# Designing a nanobody against a bacterial peroxiredoxin

The target is a thioredoxin-dependent peroxiredoxin from Alphaproteobacteria.

Target sequence: MLFFYPTDDTETCTKEACAFSEAVPEFDTRGVKLFGLSKDDLTSHGKFIRKYGLKMPLLSDESTSVINAFGSWGEKSLYGRKYMGTDRSTFIIDPQGQVRAEWRKVRIKNHVTEVLTAVTAFQA

Starting nanobody, numbered sequentially along the chain: EVKLVESGGGLVQPGGSLRLSCAASGSDFRPVLMGWYRQTPGKQRDLVADIMDDGSTNYGDSVKGRFTISRDNTKNTVYLQMNSLKPEDTAVYYCYGAFNEEDSYWGQGTQVTVSS

A model of the two together, with the target as the first chain:
């Protein structure tokens, strides 16, 4: 499983990362590896992991090439200003590299539970 | 926790200058957008100026040519140089910073008073 988030250590991104980190044992029980991904560098990721005790690896995509390839790099608006940024998204990828489920423009409320439910359904 | 800390407000005579600064602390990460709004009692907050992480700027019509916004991305700090101040510029000036569409932060405000 791969989840994309905009920025290390901001309130919403921290809530999402911590929620997935708490669920690592449940994903591990189901044979699912968790990976986070943002455009932040590895130094930033290291600080973020240490600060909150995150239990999954964070991948760095500074060029945004992977984010863009997943269709998660898009135009955003802040107070009338346009910029390019990461869409919060989550992908379940099988061992053959096929995307089995995806969530785009994710709202983090109950999101980890939704992903766990989907993973459990695939293993039925 | 992200905090915005403003400084540089105060009392100044018409035609005078002030420089406001605002530092984003509690995170090592650069906000995408930083800027300043101002508010007088009984009115809504109005854009003064903002600046993107790529250096592009935007100014409110009433401050163009008099105010200059700049930022130091290595310190996550935004500056507002206010020249040729007028009594109409009297307001509480709020710093803001946005890291993404969901995570934005406001400062507590700093009073600027331009009085003869």
């Amino acid at each position: 499983m791969l989840f994309f988030y905009p920025t290390d250590d901001t309130e919403t991104c921290t809530k999402e990362a911590c929620a997935f980190s708490e669920a690592v044992p449940e994903f591990d029980t189901r044979g699912v590896k968790l990976f986070g991904l943002s455009k932040d560098d590895l130094t930033s990721h290291g600080k973020f992991i240490r600060k909150y005790g995150l239990k999954m690896p964070l991948l760095s995509d500074e060029s945004t090439s992977v984010i863009n390839a997943f269709g998660s790099w898009g135009e955003k608006s802040l107070y009338g200003r346009k910029y390019m940024g990461t869409d919060r998204s989550t992908f379940i990828i099988d061992p053959q590299g096929q995307v089995r489920a995806e969530w785009r423009k994710v709202r983090i409320k109950n999101h980890v539970t939704e992903v766990l439910t989907a993973v459990t359904a695939f293993q039925a | 926790e992200v905090k915005l800390v403003e400084s540089g407000g105060g009392l100044v005579q018409p035609g005078g200058s002030l420089r406001l600064s605002c530092a984003a602390s509690g995170s090592d990460f650069r906000p995408v957008l930083m800027g300043w709004y101002r508010q007088t009692p009984g009115k809504q907050r109005d854009l003064v100026a903002d600046i993107m992480d790529d250096g592009s700027t935007n100014y409110g019509d009433s401050v163009k040519g008099r105010f200059t916004i700049s930022r130091d991305n290595t310190k996550n700090t935004v500056y507002l140089q206010m020249n040729s101040l007028k009594p109409e510029d009297t307001a509480v000036y709020y710093c803001y910073g946005a890291f993404n569409e969901e995570d934005s932060y406001w400062g507590q405000g700093t009073q600027v008073t331009v009085s003869s």

Every structure here is a computed model of target and binder together, and every binding outcome is a prediction rather than a measurement.

## 1. Thr57Ile/Asn100Pro

Q: In the nanobody's CDR2 loop, Thr57 grazes target Arg81, while Asn100 in CDR3 rests against target Pro6. What happens with isoleucine and proline in their places?

A: Predicted affinity falls sharply, and the starting design remains the parent. The model finds no convincing pose. Proline removes a polar side chain and restricts the backbone, which may disturb CDR3, though either change could be responsible.

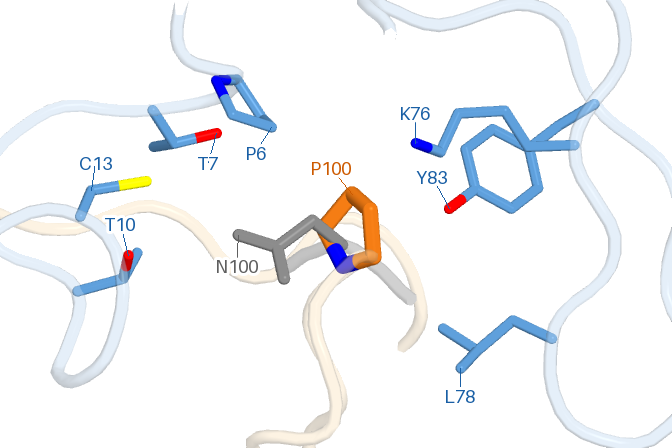
Asn100Pro near target Pro6, Thr7 and Thr10, with the old side chain gray, the new one orange and target residues blue. These views use one predicted model apiece and draw its polar contacts as dashes; the description keeps to bonds found in a majority of the models.

## 2. Phe29Glu/Asp103His

Q: Phe29 in CDR1 lies against target Asp8 and Asp9. Asp103 in CDR3 sits by target Glu11 and hydrogen-bonds to target Thr10 and Thr12. How do glutamate and histidine fare?

A: The variant is dropped after a steep fall in predicted affinity. Its placement is uncertain, but histidine probably cannot reproduce aspartate's hydrogen bonds, and Glu29 could bring negative charge to an already acidic loop.

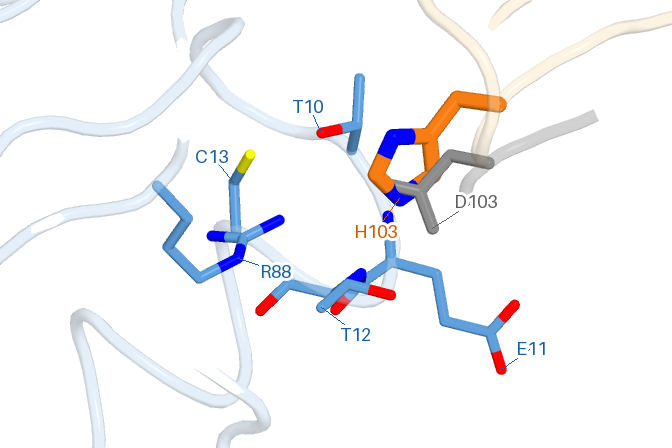
Asp103His beside target Thr10, Glu11 and Thr12.

## 3. Leu33Phe/Tyr105Asp

Q: Leu33 in CDR1 touches target Leu78, Tyr79 and Arg81, and Tyr105 in CDR3 hydrogen-bonds to the backbone of target Glu11. What do phenylalanine and aspartate do here?

A: Predicted affinity falls, so the parent stays. With no reliable pose, the cause is open. Aspartate may be too short to keep tyrosine's bond, and Glu11 could repel it.

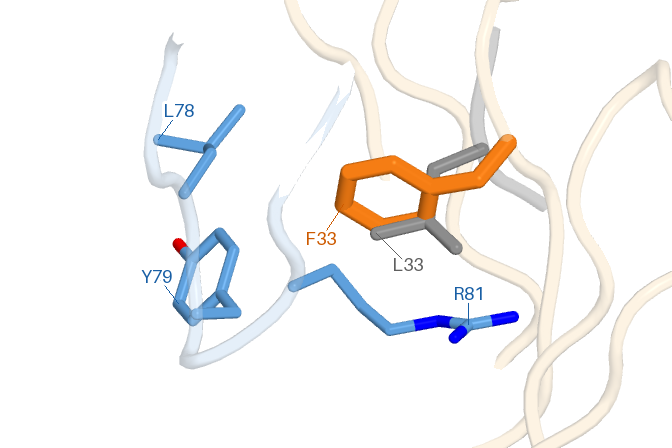
Leu33Phe with target Leu78, Tyr79 and Arg81.

## 4. Tyr96Gly/Asn100Gly

Q: Tyr96, at the base of CDR3, leans on target Tyr79, and Asn100 meets target Pro6. What if both become glycine?

A: The pair lowers predicted affinity and is set aside. No clear binding arrangement emerges. Two glycines strip away contact surface and may leave the loop too flexible.

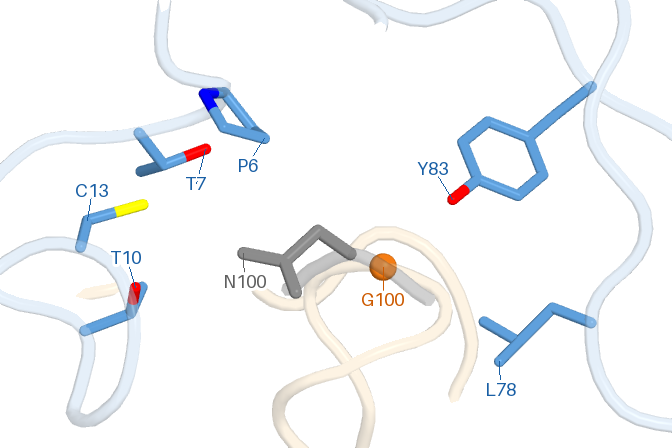
Asn100Gly near target Pro6, Thr7 and Thr10.

## 5. Tyr96Phe/Glu102Leu

Q: Tyr96 contacts target Tyr79, while Glu102 in CDR3 touches target Thr12 and forms a salt bridge with target Arg88. How does a more hydrophobic pair compare?

A: Predicted affinity falls and neither change is kept. The complex is poorly defined. Leucine cannot make the salt bridge, a plausible cost, although the loss of Tyr96's hydroxyl is not tested separately.

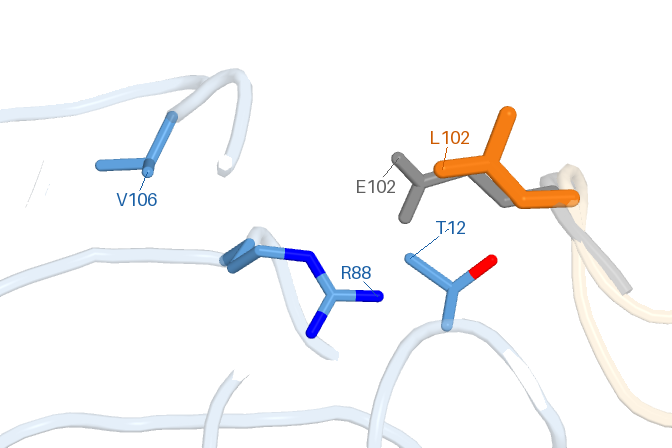
Glu102Leu beside target Thr12 and Arg88.

## 6. Phe29His/Asn100Phe

Q: Phe29 borders target Asp8 and Asp9, and Asn100 borders target Pro6. What comes of histidine at the first and phenylalanine at the second?

A: The parent stays, as predicted affinity falls. The model cannot place this variant with confidence. A large nonpolar ring may fit poorly in asparagine's space, but histidine could also contribute.

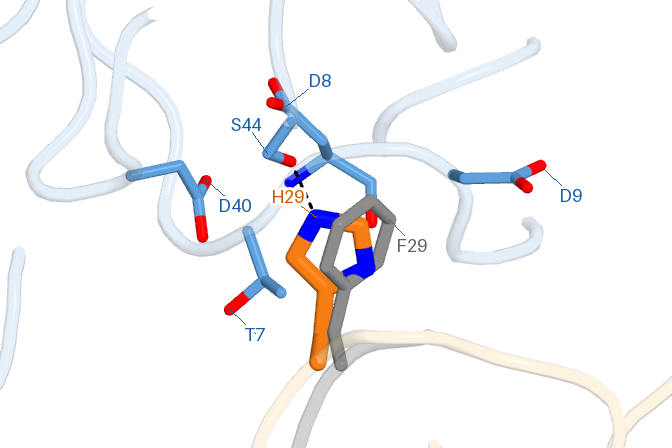
Phe29His near target Asp8, Asp9 and Asp40.

## 7. Ser27Pro/Glu102Asp

Q: Ser27 in CDR1 only brushes target Asp9, and Glu102 pairs with target Arg88. What follows from a proline and a shorter acid?

A: Predicted affinity rises, and this variant becomes the parent. Pro27 sits more fully against Asp9, while Asp102 keeps both the salt bridge and the contact with target Thr12. Binder Asn100 gains a hydrogen bond to target Thr10, though binder Glu101 loses one to the backbone of target Ser77 and nears the like-charged target Asp87. Proline may steady CDR1, or the shorter acid may seat CDR3 more snugly.

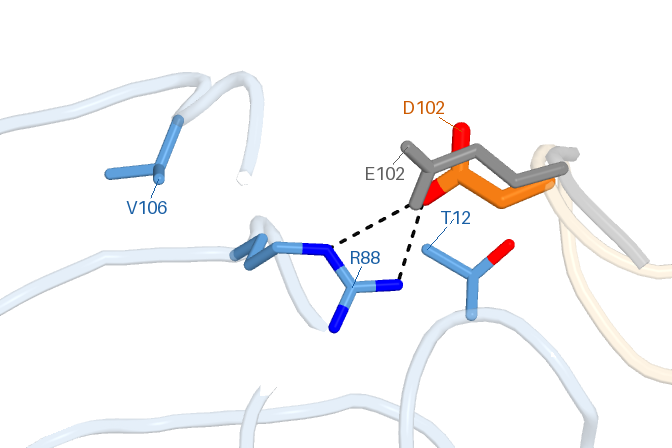
Glu102Asp with target Thr12 and Arg88.

## 8. Thr57Glu/Tyr105His

Q: Thr57 is at the fringe of target Arg81, and Tyr105 bonds to the backbone of target Glu11. How do glutamate and histidine compare?

A: Down goes predicted affinity, and both changes are discarded. There is no dependable pose to inspect. Histidine, like aspartate earlier, may lack tyrosine's reach, but the effect of Glu57 is unknown.

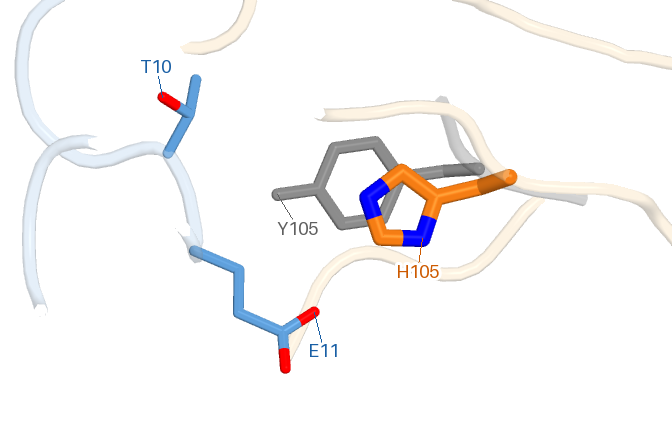
Tyr105His near target Thr10 and Glu11.

## 9. Pro27Ile/Asn58Leu

Q: Pro27 rests on target Asp9, and Asn58 in CDR2 now makes only slight contact with target Arg81. What do two branched hydrophobic residues bring?

A: Predicted affinity holds about level, and the parent is retained. Ile27 only skims target Asp8, Asp9 and Thr10, whereas Leu58 settles against Arg81 and binder Phe29 reaches target Ser44. Small gains and losses may cancel.

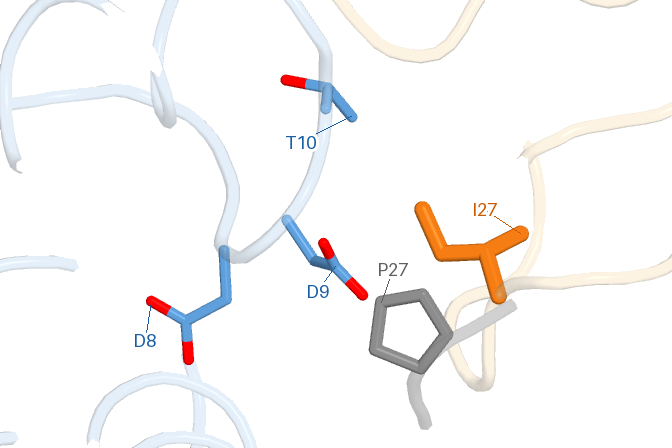
Pro27Ile alongside target Asp8, Asp9 and Thr10.

## 10. Leu33Phe/Ser104Ile

Q: Leu33 meets target Leu78, Tyr79 and Arg81, while Ser104 in CDR3 grazes Tyr79. What happens when both grow?

A: There is little change in predicted affinity, so the parent stands. Phe33 trades Tyr79 for target Tyr83, and Ile104 covers Leu78 and Tyr79. Meanwhile, binder Ala98 leaves Leu78, Asn100 loses its bond to target Thr10, and Asp103 eases off target Glu11. The extra bulk seems to redistribute contacts without a net benefit.

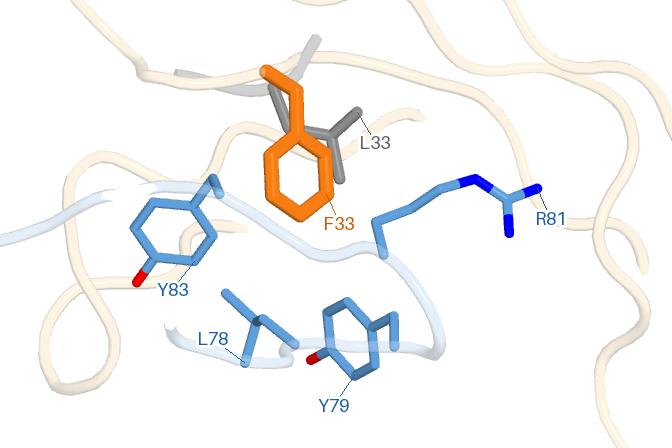
Leu33Phe among target Leu78, Tyr79, Arg81 and Tyr83.

## 11. Met52Gln/Asn100Tyr

Q: Met52 in CDR2 lies against target Arg81 and Tyr83. Asn100 touches target Pro6 and hydrogen-bonds to target Thr7 and Thr10. How do glutamine and tyrosine do?

A: A large fall in predicted affinity rules the pair out. No trustworthy pose is found. Tyrosine probably cannot match asparagine's compact hydrogen bonding, and glutamine may suit Tyr83's ring less well than methionine does.

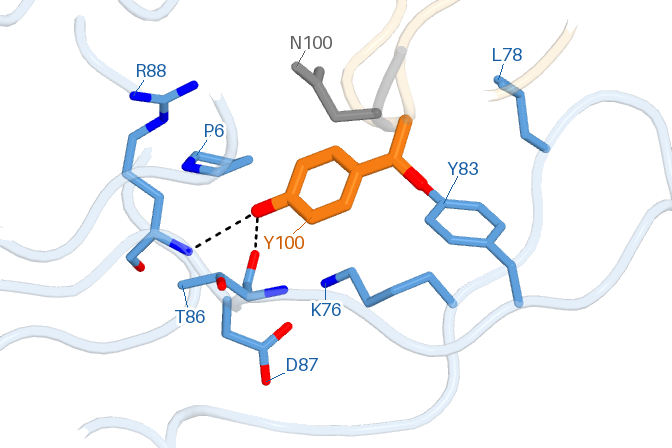
Asn100Tyr near target Pro6, Lys76 and Tyr83.

## 12. Val32Leu/Asp103His

Q: Val32 in CDR1 contacts target Tyr83, and Asp103 bonds to target Thr10 and Thr12. What is the effect of leucine and histidine?

A: Predicted affinity falls steeply, leaving the parent in place. The binding geometry is unresolved. Both variants containing His103 fare this badly, which points toward the loss of aspartate without isolating it.

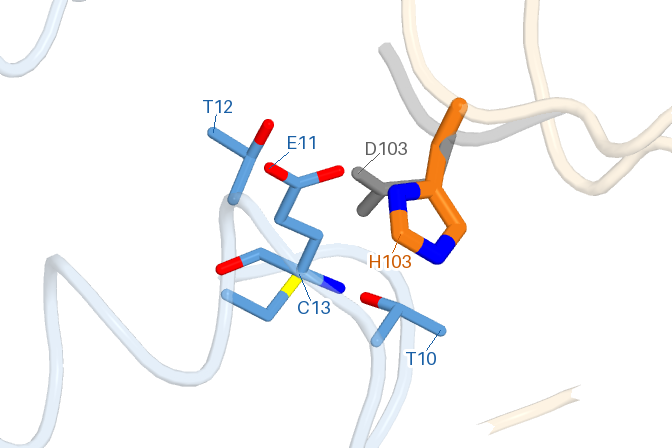
Asp103His next to target Thr10, Glu11, Thr12 and Cys13.

## 13. Tyr96Gln/Ser104Thr

Q: Tyr96 leans on target Tyr79, which Ser104 only brushes. What if they become glutamine and threonine?

A: Predicted affinity rises, making this the new parent. Gln96 keeps only a light touch on Tyr79, while Thr104 both nestles against it and hydrogen-bonds to it. Binder Leu33 loses contact with target Arg81. Threonine's methyl and hydroxyl seem to suit the tyrosine, and the smaller Gln96 may give them room.

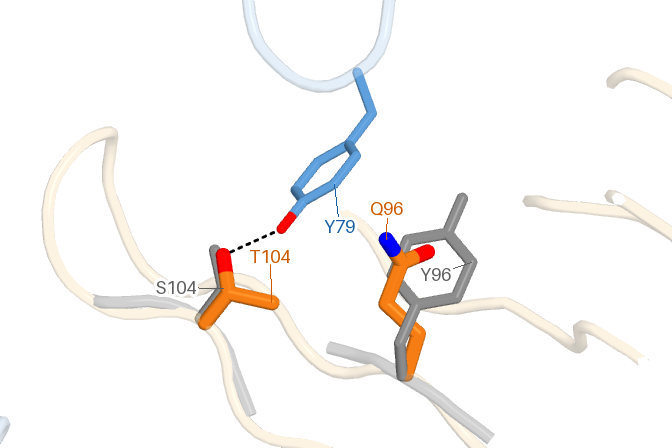
Ser104Thr and Tyr96Gln around target Tyr79.

## 14. Leu33His/Asp103Ile

Q: Leu33 touches target Leu78 and Tyr79, and Asp103 bonds to target Thr10 and Thr12. What happens with histidine and isoleucine?

A: The variant is rejected, with predicted affinity falling a long way. The model settles on no firm pose. Isoleucine's side chain cannot accept hydrogen bonds, and histidine may be too polar for Leu78, so both changes could cost something.

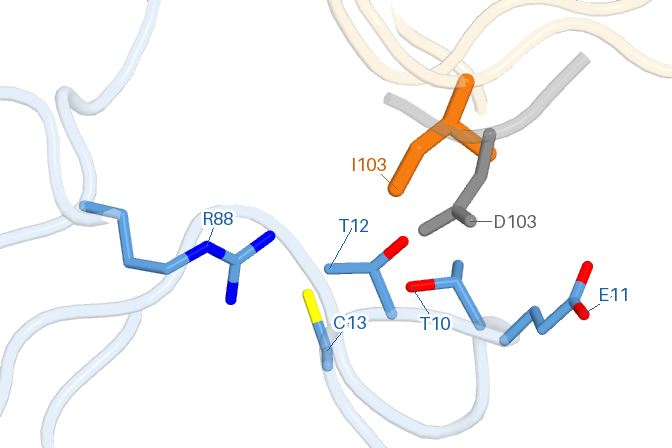
Asp103Ile by target Thr10, Glu11 and Thr12.

## 15. Leu33Phe/Gln96Tyr

Q: Leu33 meets target Leu78 and Tyr79, and Gln96 skims Tyr79. How do two aromatic rings fare here?

A: Predicted affinity falls, and the parent is kept. Phe33 adds target Arg81 and Tyr83 to its contacts, and binder Trp106 reaches Tyr79, but Tyr96 hardly engages it. Binder Thr104 loses its hydrogen bond to Tyr79, and Ala98 leaves Leu78. The rings may crowd this patch enough to outweigh the added contact.

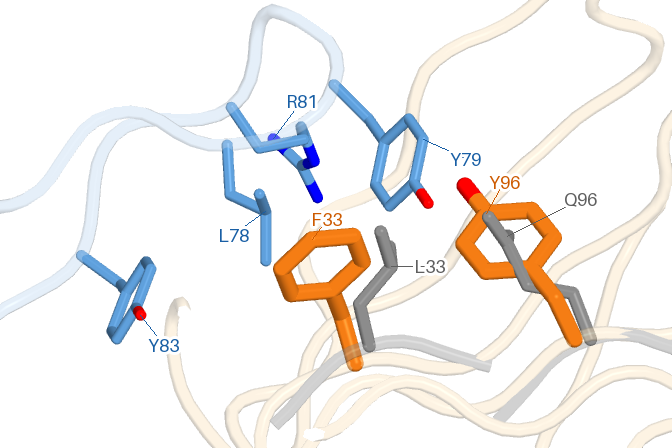
Leu33Phe and Gln96Tyr with target Leu78, Tyr79, Arg81 and Tyr83.

## 16. Phe29Ser/Val32Trp

Q: In this parent, Phe29 has no consistent contact with the target, and Val32 touches only target Tyr83. What comes of shrinking one and enlarging the other?

A: Predicted affinity rises sharply, and both changes are carried forward. Ser29 hydrogen-bonds to target Asp40, and Trp32 spans target Leu78, Tyr79, Arg81 and Tyr83. Binder Leu33 and Ala98 give up Leu78, but Leu33 regains Arg81, and binder Phe99 adds contact and a backbone hydrogen bond with target Thr7. Tryptophan probably fills the largely hydrophobic patch better while serine suits the acidic loop, though their shares cannot be separated.

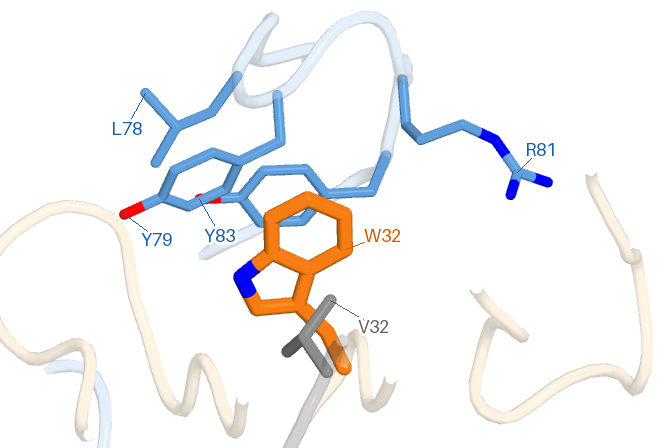
Val32Trp against target Leu78, Tyr79, Arg81 and Tyr83.

## 17. Ser29Asn/Thr104Val

Q: Ser29 hydrogen-bonds to target Asp40, and Thr104 to target Tyr79. How do asparagine and valine compare?

A: Predicted affinity falls, so neither is adopted. Asn29 keeps the Asp40 bond and touches target Thr7, while Val104 stays against Tyr79 without a hydrogen bond. Binder Phe99 loses its backbone bond to Thr7, and Met52 leaves target Tyr83. The missing hydroxyl at 104 may matter, as may the extra bulk at 29.

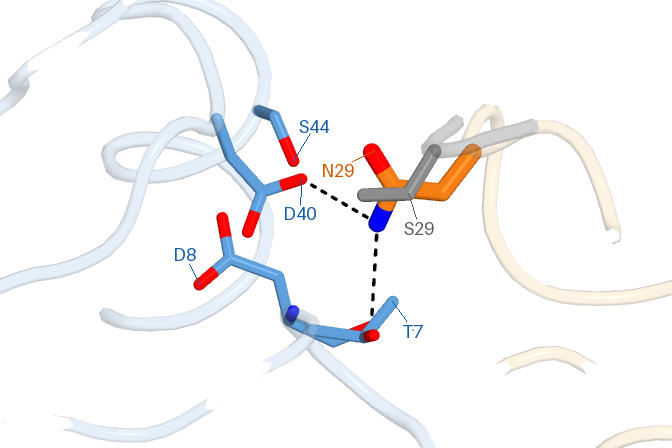
Ser29Asn near target Thr7, Asp8 and Asp40.

## What this target wants

Variant 16 is the best overall, with a confidently modelled interface and predicted affinity far above the start. It carries Ser27Pro/Phe29Ser/Val32Trp/Tyr96Gln/Glu102Asp/Ser104Thr.

Final nanobody: EVKLVESGGGLVQPGGSLRLSCAASGPDSRPWLMGWYRQTPGKQRDLVADIMDDGSTNYGDSVKGRFTISRDNTKNTVYLQMNSLKPEDTAVYYCQGAFNEDDTYWGQGTQVTVSS

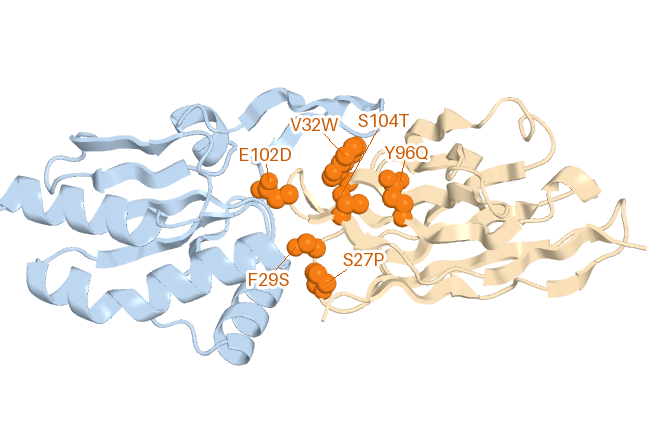
The final complex, with the target pale blue, the binder pale orange and side chains that differ from the start as orange spheres.

Along the target's stretch from Pro6 to Thr12, the predictions favor compact polar partners: binder Asn100 for Thr7 and Thr10, and Asp103 for Thr10 and Thr12. Binder Phe99 and Tyr105 add hydrogen bonds here, and a small hydroxyl at binder position 29 suits nearby target Asp40.

On the patch formed by target Leu78, Tyr79, Arg81 and Tyr83, they favor a broad aromatic at binder position 32, supported by Leu33 and Met52. Binder Thr104, paired with Gln96, offers Tyr79 both contact and a hydrogen bond.

The modelled salt bridges call for acids at binder positions 28, 50, 101 and 102, facing target Lys47, Arg81, Lys76 and Arg88 respectively. Only 102 is varied, and aspartate serves there.

The predictions argue against replacing binder Asn100, Asp103 or Tyr105, removing the charge at 102, or combining rings at 33 and 96. Because changes always come in pairs, each of these single-position preferences remains an inference.